# Changing a nanobody against a DUF1858 domain

The target is a DUF1858 domain-containing protein from Aquificota.

Target sequence: MVKMRITEDIKVFHLLEEYPESEEVVRKYFAYFYQNRLVDIALKRLSIKGAFNVLDIPQEKREQFFRELYEKLNLEMPRNNNIE

Starting nanobody (both chains are numbered sequentially): QVQLVESGGGSVQAGGSLRLSCAASGTDLYDYYIGWFRQAPGKEREGVAALRGSTTITYYADSVKGRFTVSLDNAKNTVYLQMNSLKPEDTALYYCAATSDYIRYPLPPENYNYWGQGTQVTVSA

The two are predicted to dock like this:
């Protein structure tokens, strides 16, 4: 079975469906949606990039999100020129 | 601290329906996985269905897919299991359980910390 590629263009909801354990990292970086109980409304329709943009997340934190996410899921981080 | 009370069990003929309720107190269920489990005599407890409160994503054992539906009513802090097209093999003591842990697999019973007392479901042929 081919696993979903995890890039900034995937929907946050699809990430949570495929990897339920990813929610620990998602909640850390998208806390606003959790605090306001908007997860099932907003994150169902937003890509990771879209959620970053809505919250105006700085690039350093976006990169940190992916590092933590890949570590949590026990996946190797893709090279920049391979996976976008 | 989380207390769970199941209700709605009973006897029904095969092909019938029942709706189980799991009323929670002590906290809301937003940050919890809430699962339904069952145990028939002489068998191990098994996961039937689960729901993650924050995302509303649901999970089902293959044996109940298409027949059972789990849902959450946040206002009542209550999780439901709608059981349709019941079969004699669905006969069991049904439990509600919850955990606040982030878990990879929502159906294994060993991932859950808080348990209700159970409600009996009996399906006659």
């Amino acid at each position: 079975m081919v696993k979903m590629r995890i890039t900034e263009d995937i929907k946050v909801f699809h990430l949570l469906e495929e990897y339920p354990e990813s929610e620990e990292v998602v909640r850390k970086y998208f806390a606003y949606f959790y605090q306001n109980r908007l997860v099932d409304i907003a994150l169902k329709r937003l890509s990771i990039k879209g959620a970053f943009n809505v919250l105006d997340i700085p690039q350093e934190k976006r990169e940190q999100f992916f590092r933590e996410l890949y570590e949590k899921l026990n996946l190797e981080m893709p090279r920049n020129n391979n996976i976008e | 601290q989380v207390q769970l009370v199941e209700s709605g069990g009973g006897s029904v003929q095969a092909g019938g329906s029942l709706r189980l309720s799991c009323a929670a107190s002590g906290t809301d269920l937003y940050d919890y996985y809430i699962g339904w489990f069952r145990q028939a005599p002489g068998k191990e407890r098994e996961g039937v269905a689960a729901l993650r409160g924050s995302t509303t994503i649901t999970y089902y054992a293959d044996s109940v897919k298409g027949r059972f539906t789990v849902s959450l009513d946040n206002a009542k802090n209550t999780v439901y299991l709608q059981m349709n097209s019941l079969k004699p093999e669905d006969t069991a003591l049904y439990y509600c359980a919850a955990t606040s842990d982030y878990i990879r697999y929502p159906l294994p019973p060993e991932n859950y910390n808080y348990w209700g007392q159970g409600t009996q479901v009996t399906v006659s042929a």

All structures and all gains or losses in binding are computed predictions, with no measurement behind them.

1. What does Y30V do in the nanobody's CDR1? It underperforms the starting design in silico by a wide margin. Y30 lies against the target's Y34 and R37, and with valine there is no reliable pose to inspect. A short, branched side chain probably cannot replace the ring's broad contact.

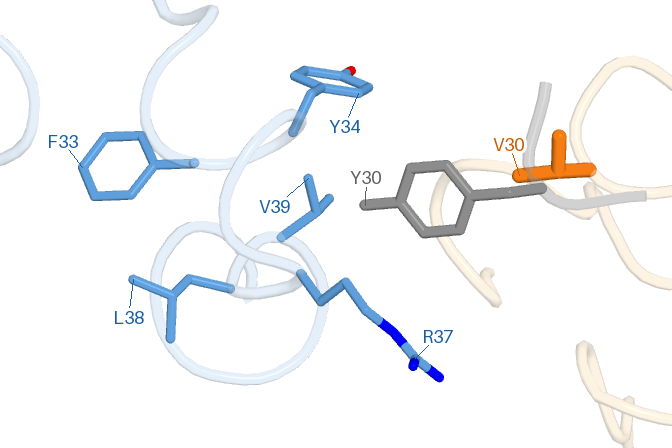
Y30V near the target's Y34 and R37, with the old side chain gray, the new one orange and target residues blue. Each close-up shows one of several predicted models, with close polar atoms joined by dashes; the text follows the consensus of the predictions, so the two can differ.

2. How do Y30F, D31N and S54G fare together? This variant also underperforms badly, and its placement is uncertain. The changes remove Y30's hydroxyl, the charge D31 pairs with target R27, and the S54 side chain, which hydrogen-bonds to target E23 and touches Y34. Any of these losses could matter.

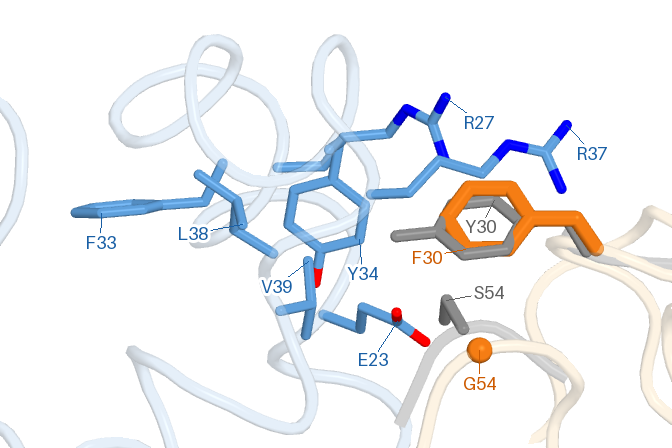
Y30F and S54G laid onto the earlier design's pose, near target E23, Y34 and R37.

3. What comes of Y33W in CDR1? It outperforms the starting design in silico and becomes the parent sequence. Tyrosine only grazes the target's P20, whereas the larger tryptophan rests on it, and aromatic faces generally suit proline rings. The nanobody's Y59 also gains a hydrogen bond to the backbone of target E17, so either contact may contribute.

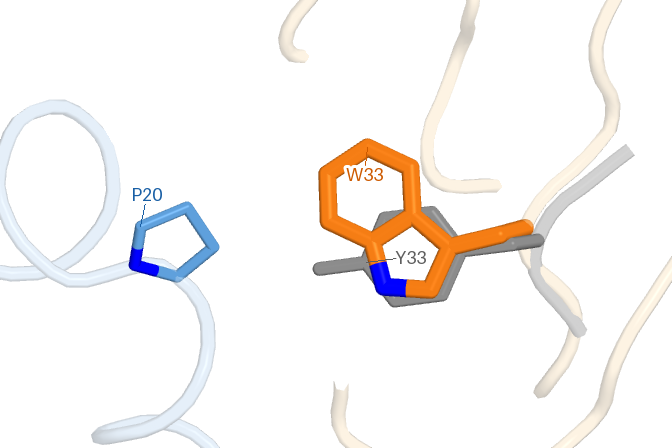
Y33W beside the target's P20.

4. How does S54T in CDR2 compare? The variant outperforms the parent sequence computationally and is carried forward. Like serine, threonine hydrogen-bonds to target E23 and packs against Y34, while nanobody R52 sits near the like-charged target R27. These contacts do not explain the gain, though the added methyl may steady the loop.

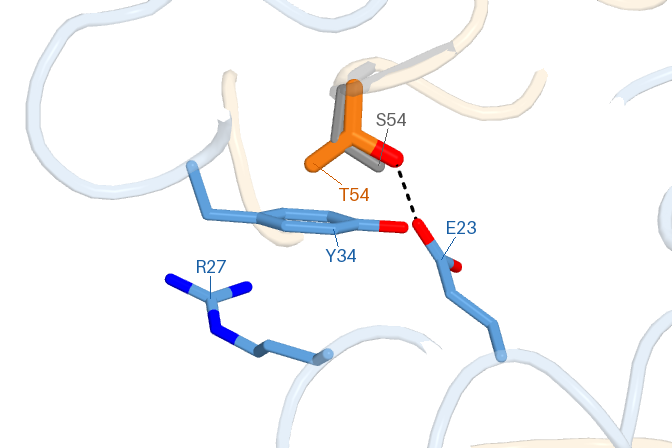
S54T with the target's E23, R27 and Y34.

5. What follows from Y30W, R52G and Y102S? The variant underperforms severely in silico, with no dependable pose. In the parent sequence, Y30 lies on target R37, R52 forms a salt bridge with E23, and Y102 covers E23 and E24. All three CDRs are altered at once, so no single change can be blamed.

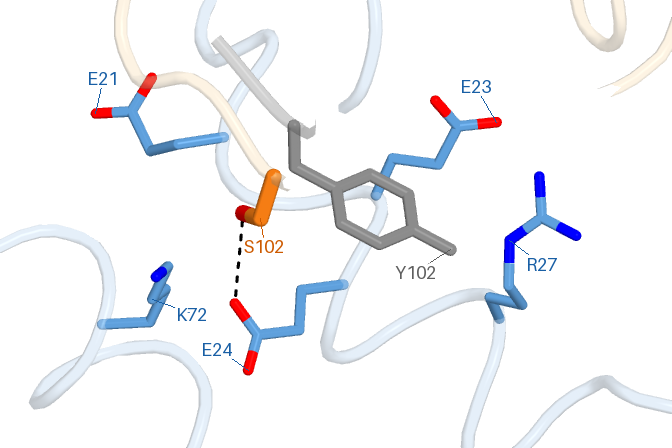
Y102S near the target's E23 and E24.

6. What about I103W in CDR3? It heavily underperforms the parent sequence, and the complex cannot be modelled with confidence. I103 meets target E21 through a hydrogen bond between their backbones. Tryptophan has the same backbone, so its bulk may be what disturbs the fit.

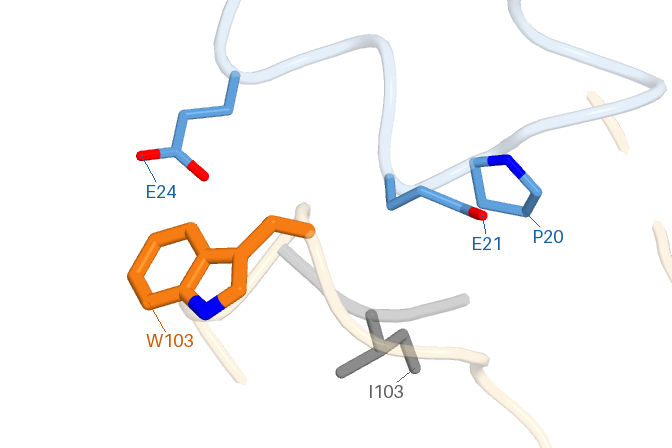
I103W near the target's P20, E21 and E24.

7. What is the result of combining T56R, Y59K and P106I? The variant outperforms in silico and is the new parent sequence. In CDR2, R56 packs against target D40, which threonine only brushes, while K59 gives up tyrosine's bond to the E17 backbone. In CDR3, I106 settles on target P20, where proline has no lasting contact.

Elsewhere, nanobody R104 gains a hydrogen bond to the target's E18 backbone and packs against Y19. The nanobody's W33 leaves P20, and its R52 no longer sits close to R27. The added positive charge may suit this acidic surface, but the changes share the credit.

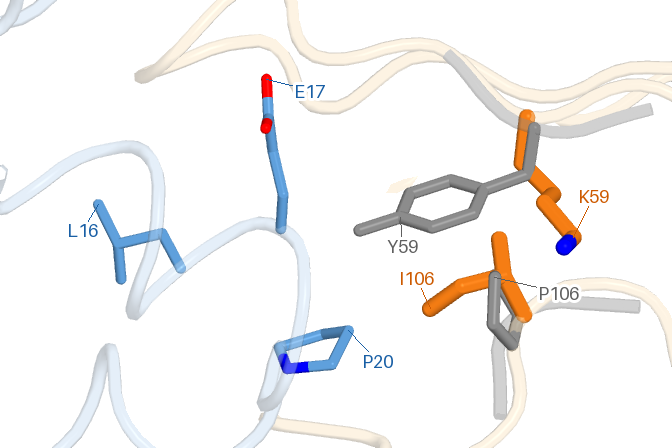
Y59K and P106I with the target's L16, E17 and P20.

8. Where do D28S, I103Y and R104Q lead? Together they underperform the parent sequence in silico. S28 loses aspartate's salt bridge to target R37. Q104 still lies on target E21 but loses arginine's salt bridge to it, along with the E18 and Y19 contacts. Y103 keeps the backbone bond to E21, while I106 slips off P20 and R52 nears R27 again. The lost charge pairs are a plausible cause, though neither is tested alone.

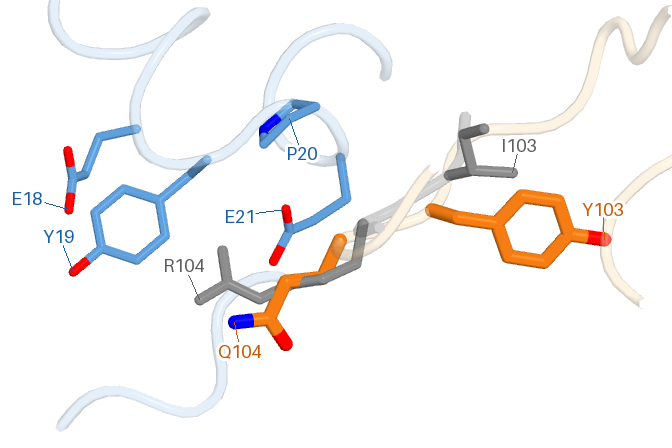
R104Q and I103Y near the target's E18, Y19 and E21.

9. What happens with I106V in CDR3? It performs about level with the parent sequence in silico and is not kept. The shorter valine hardly reaches target P20, and nanobody R104 loses its contact with target Y19. However, W33 returns to P20, suggesting that the two nanobody positions can cover for each other.

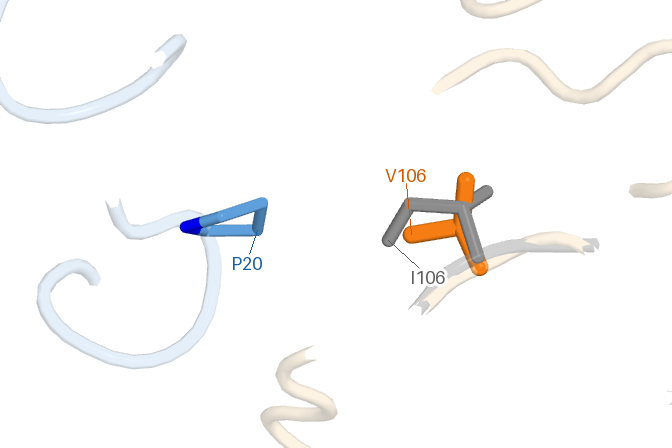
I106V beside the target's P20.

10. How does a variant with Y30W, T55K and Y102M do? It underperforms by a large margin and yields no trustworthy pose. The changes affect Y30 on target R37, T55 on F13, and Y102 on E23 and E24. Lysine may be a poor neighbour for the nonpolar F13, but its effect cannot be separated from the loss of the tyrosines.

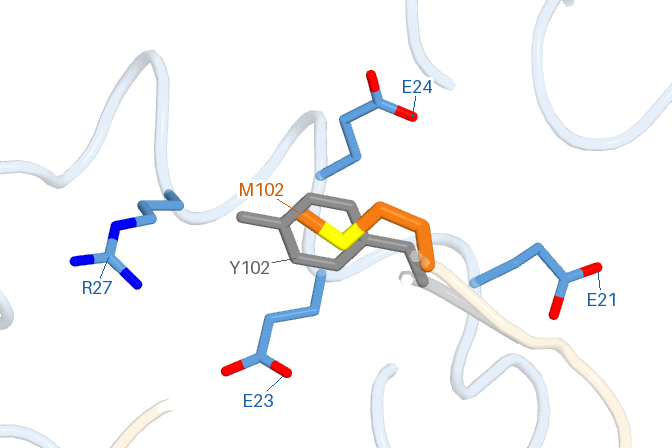
Y102M laid onto the earlier design's pose, near target E23 and E24.

11. What does Y102R do in CDR3? In silico, it greatly underperforms the parent sequence. Arginine keeps contact with target E24 and adds a salt bridge to it, but gives up tyrosine's packing on E23. Nanobody I103 loses its bond to E21, R104 loses E18 and Y19, and R52 approaches R27. The tyrosine ring probably helps seat the loop in a way that a charge pair cannot.

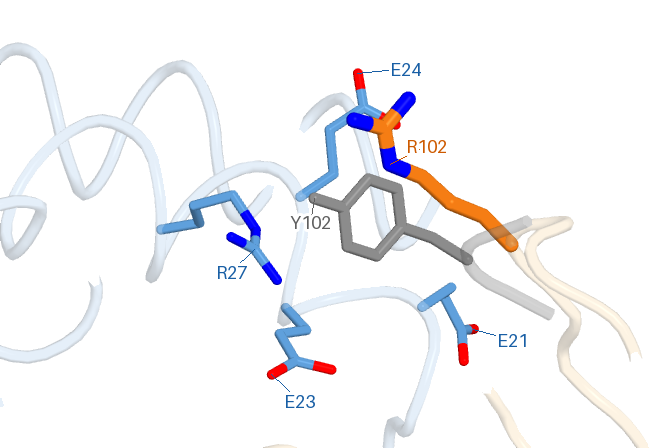
Y102R with the target's E21, E23 and E24.

12. How does T55I in CDR2 turn out? The variant underperforms computationally. Threonine packs against target F13, and isoleucine extends this to L16, V39 and L43. Nanobody W33 regains P20, but R56 loses D40. Although a nonpolar side chain looks suited to this patch, the extra bulk may shift the loop.

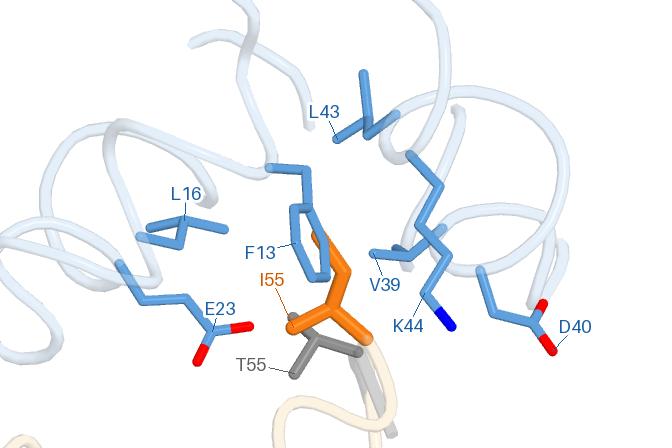
T55I among the target's F13, L16, V39 and L43.

13. What if T55I is joined by T54A and S100T? This variant underperforms the parent sequence drastically in silico. A54 touches target Y34 and V39 but cannot make threonine's hydrogen bond to E23. I55 spreads from F13 to V39, L43 and K44, and position 100 has no stable target contact with either residue.

Nanobody Y102 gains a hydrogen bond to target R27, but R52 also nears that like charge, R56 loses D40, and R104 loses E18 and Y19. The drop exceeds that of T55I alone, possibly because the hydroxyl at 54 is gone, although S100T may contribute.

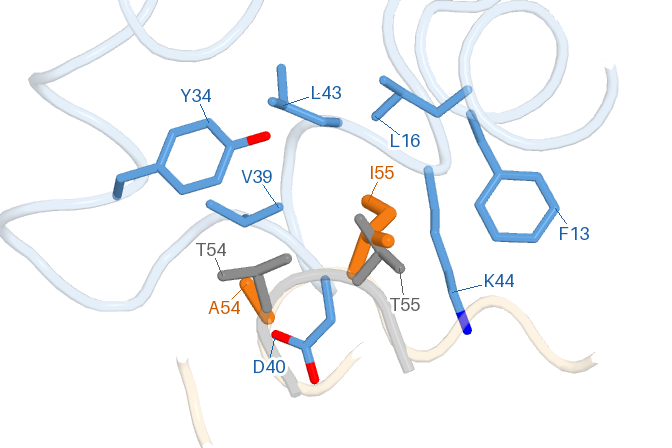
T55I and T54A near the target's F13, Y34, V39 and L43.

14. What is the effect of Y30D in CDR1? It underperforms in silico. Aspartate replaces the ring's packing on target R37 with a salt bridge, but nanobody D28 loses its own bridge to that arginine, and R56 leaves target D40. The new charge seems merely to take over an existing pairing at the cost of the aromatic contact.

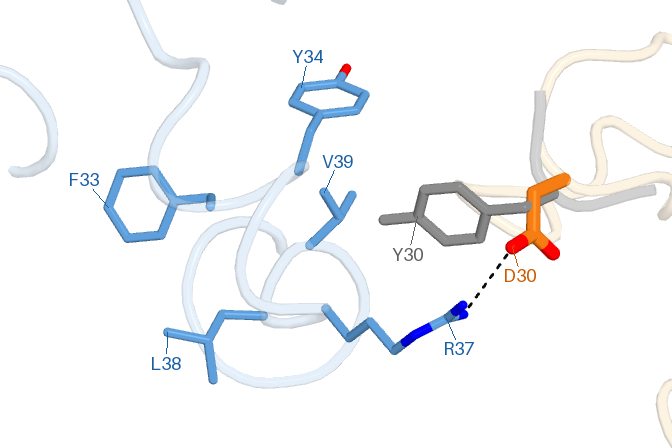
Y30D near the target's Y34 and R37.

15. How does I103P in CDR3 compare? The predicted outcome is essentially unchanged, and the parent sequence stays. The backbone hydrogen bond to target E21 disappears, and proline only skims P20 and E21. Nanobody Y102 now packs against E21, which may compensate, so that bond appears dispensable.

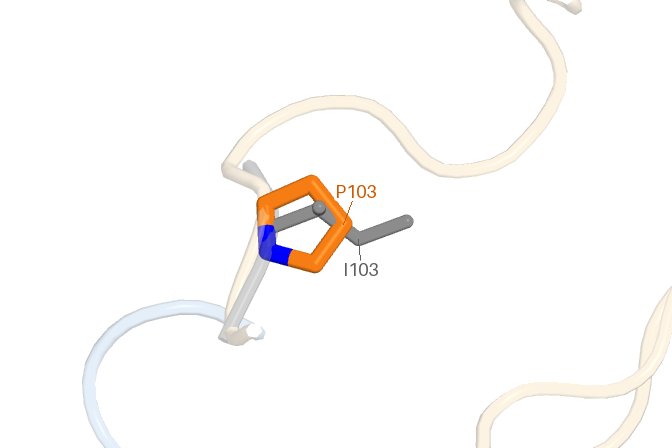
I103P, with no target residue close enough to be drawn.

16. What does T55S do in CDR2? It roughly matches the parent sequence in silico and is not adopted. Threonine's packing on target F13 gives way to faint contacts with F13, L16, V39 and D40, and nanobody R104 loses its bond to the E18 backbone. Together with T55I, this suggests that a small polar residue is enough here.

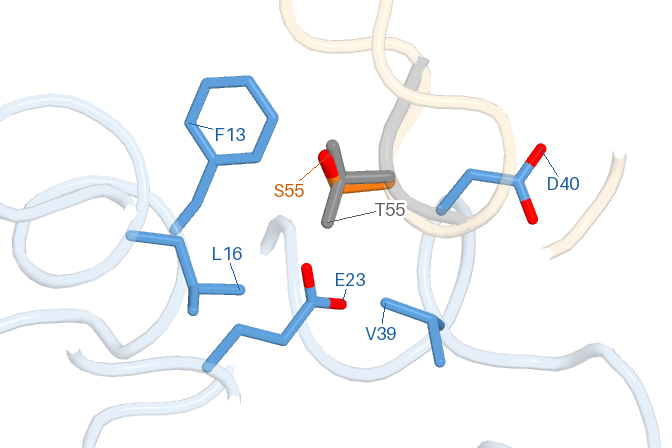
T55S near the target's F13, L16, V39 and D40.

The best design overall is variant 7, which carries Y33W, S54T, T56R, Y59K and P106I. It far outperforms the starting design in silico, and its interface is predicted with confidence.

Final sequence: QVQLVESGGGSVQAGGSLRLSCAASGTDLYDYWIGWFRQAPGKEREGVAALRGTTRITKYADSVKGRFTVSLDNAKNTVYLQMNSLKPEDTALYYCAATSDYIRYILPPENYNYWGQGTQVTVSA

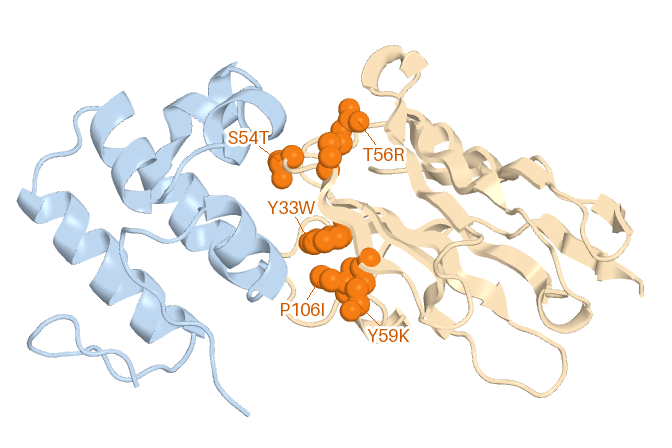
The final complex, with the target pale blue, the nanobody pale orange and the side chains that differ from the start as orange spheres.

What does this target want from a binder? The predictions favor tyrosine at nanobody position 30, against target R37, and at 102, across E23 and E24. Every variant that replaces either one underperforms. The modelled interface also pairs opposite charges: nanobody D28 and D31 meet target R37 and R27, while R52 and R104 meet E23 and E21. None of these pairs is tested in isolation.

In CDR2, the predictions favor threonine at 54, with its hydroxyl on target E23, and threonine or serine at 55, beside F13. Nanobody I57 lies on F13, L16 and E17 but is never varied, and R56, against D40, is supported only together with K59 and I106. Target P20 appears to suit nonpolar cover from either position 33 or 106.

The predictions argue against bulk such as isoleucine at 55 or tryptophan at 103, and against trading either key tyrosine for a salt bridge. More contacts do not by themselves improve predicted binding, particularly when neighbouring residues lose theirs.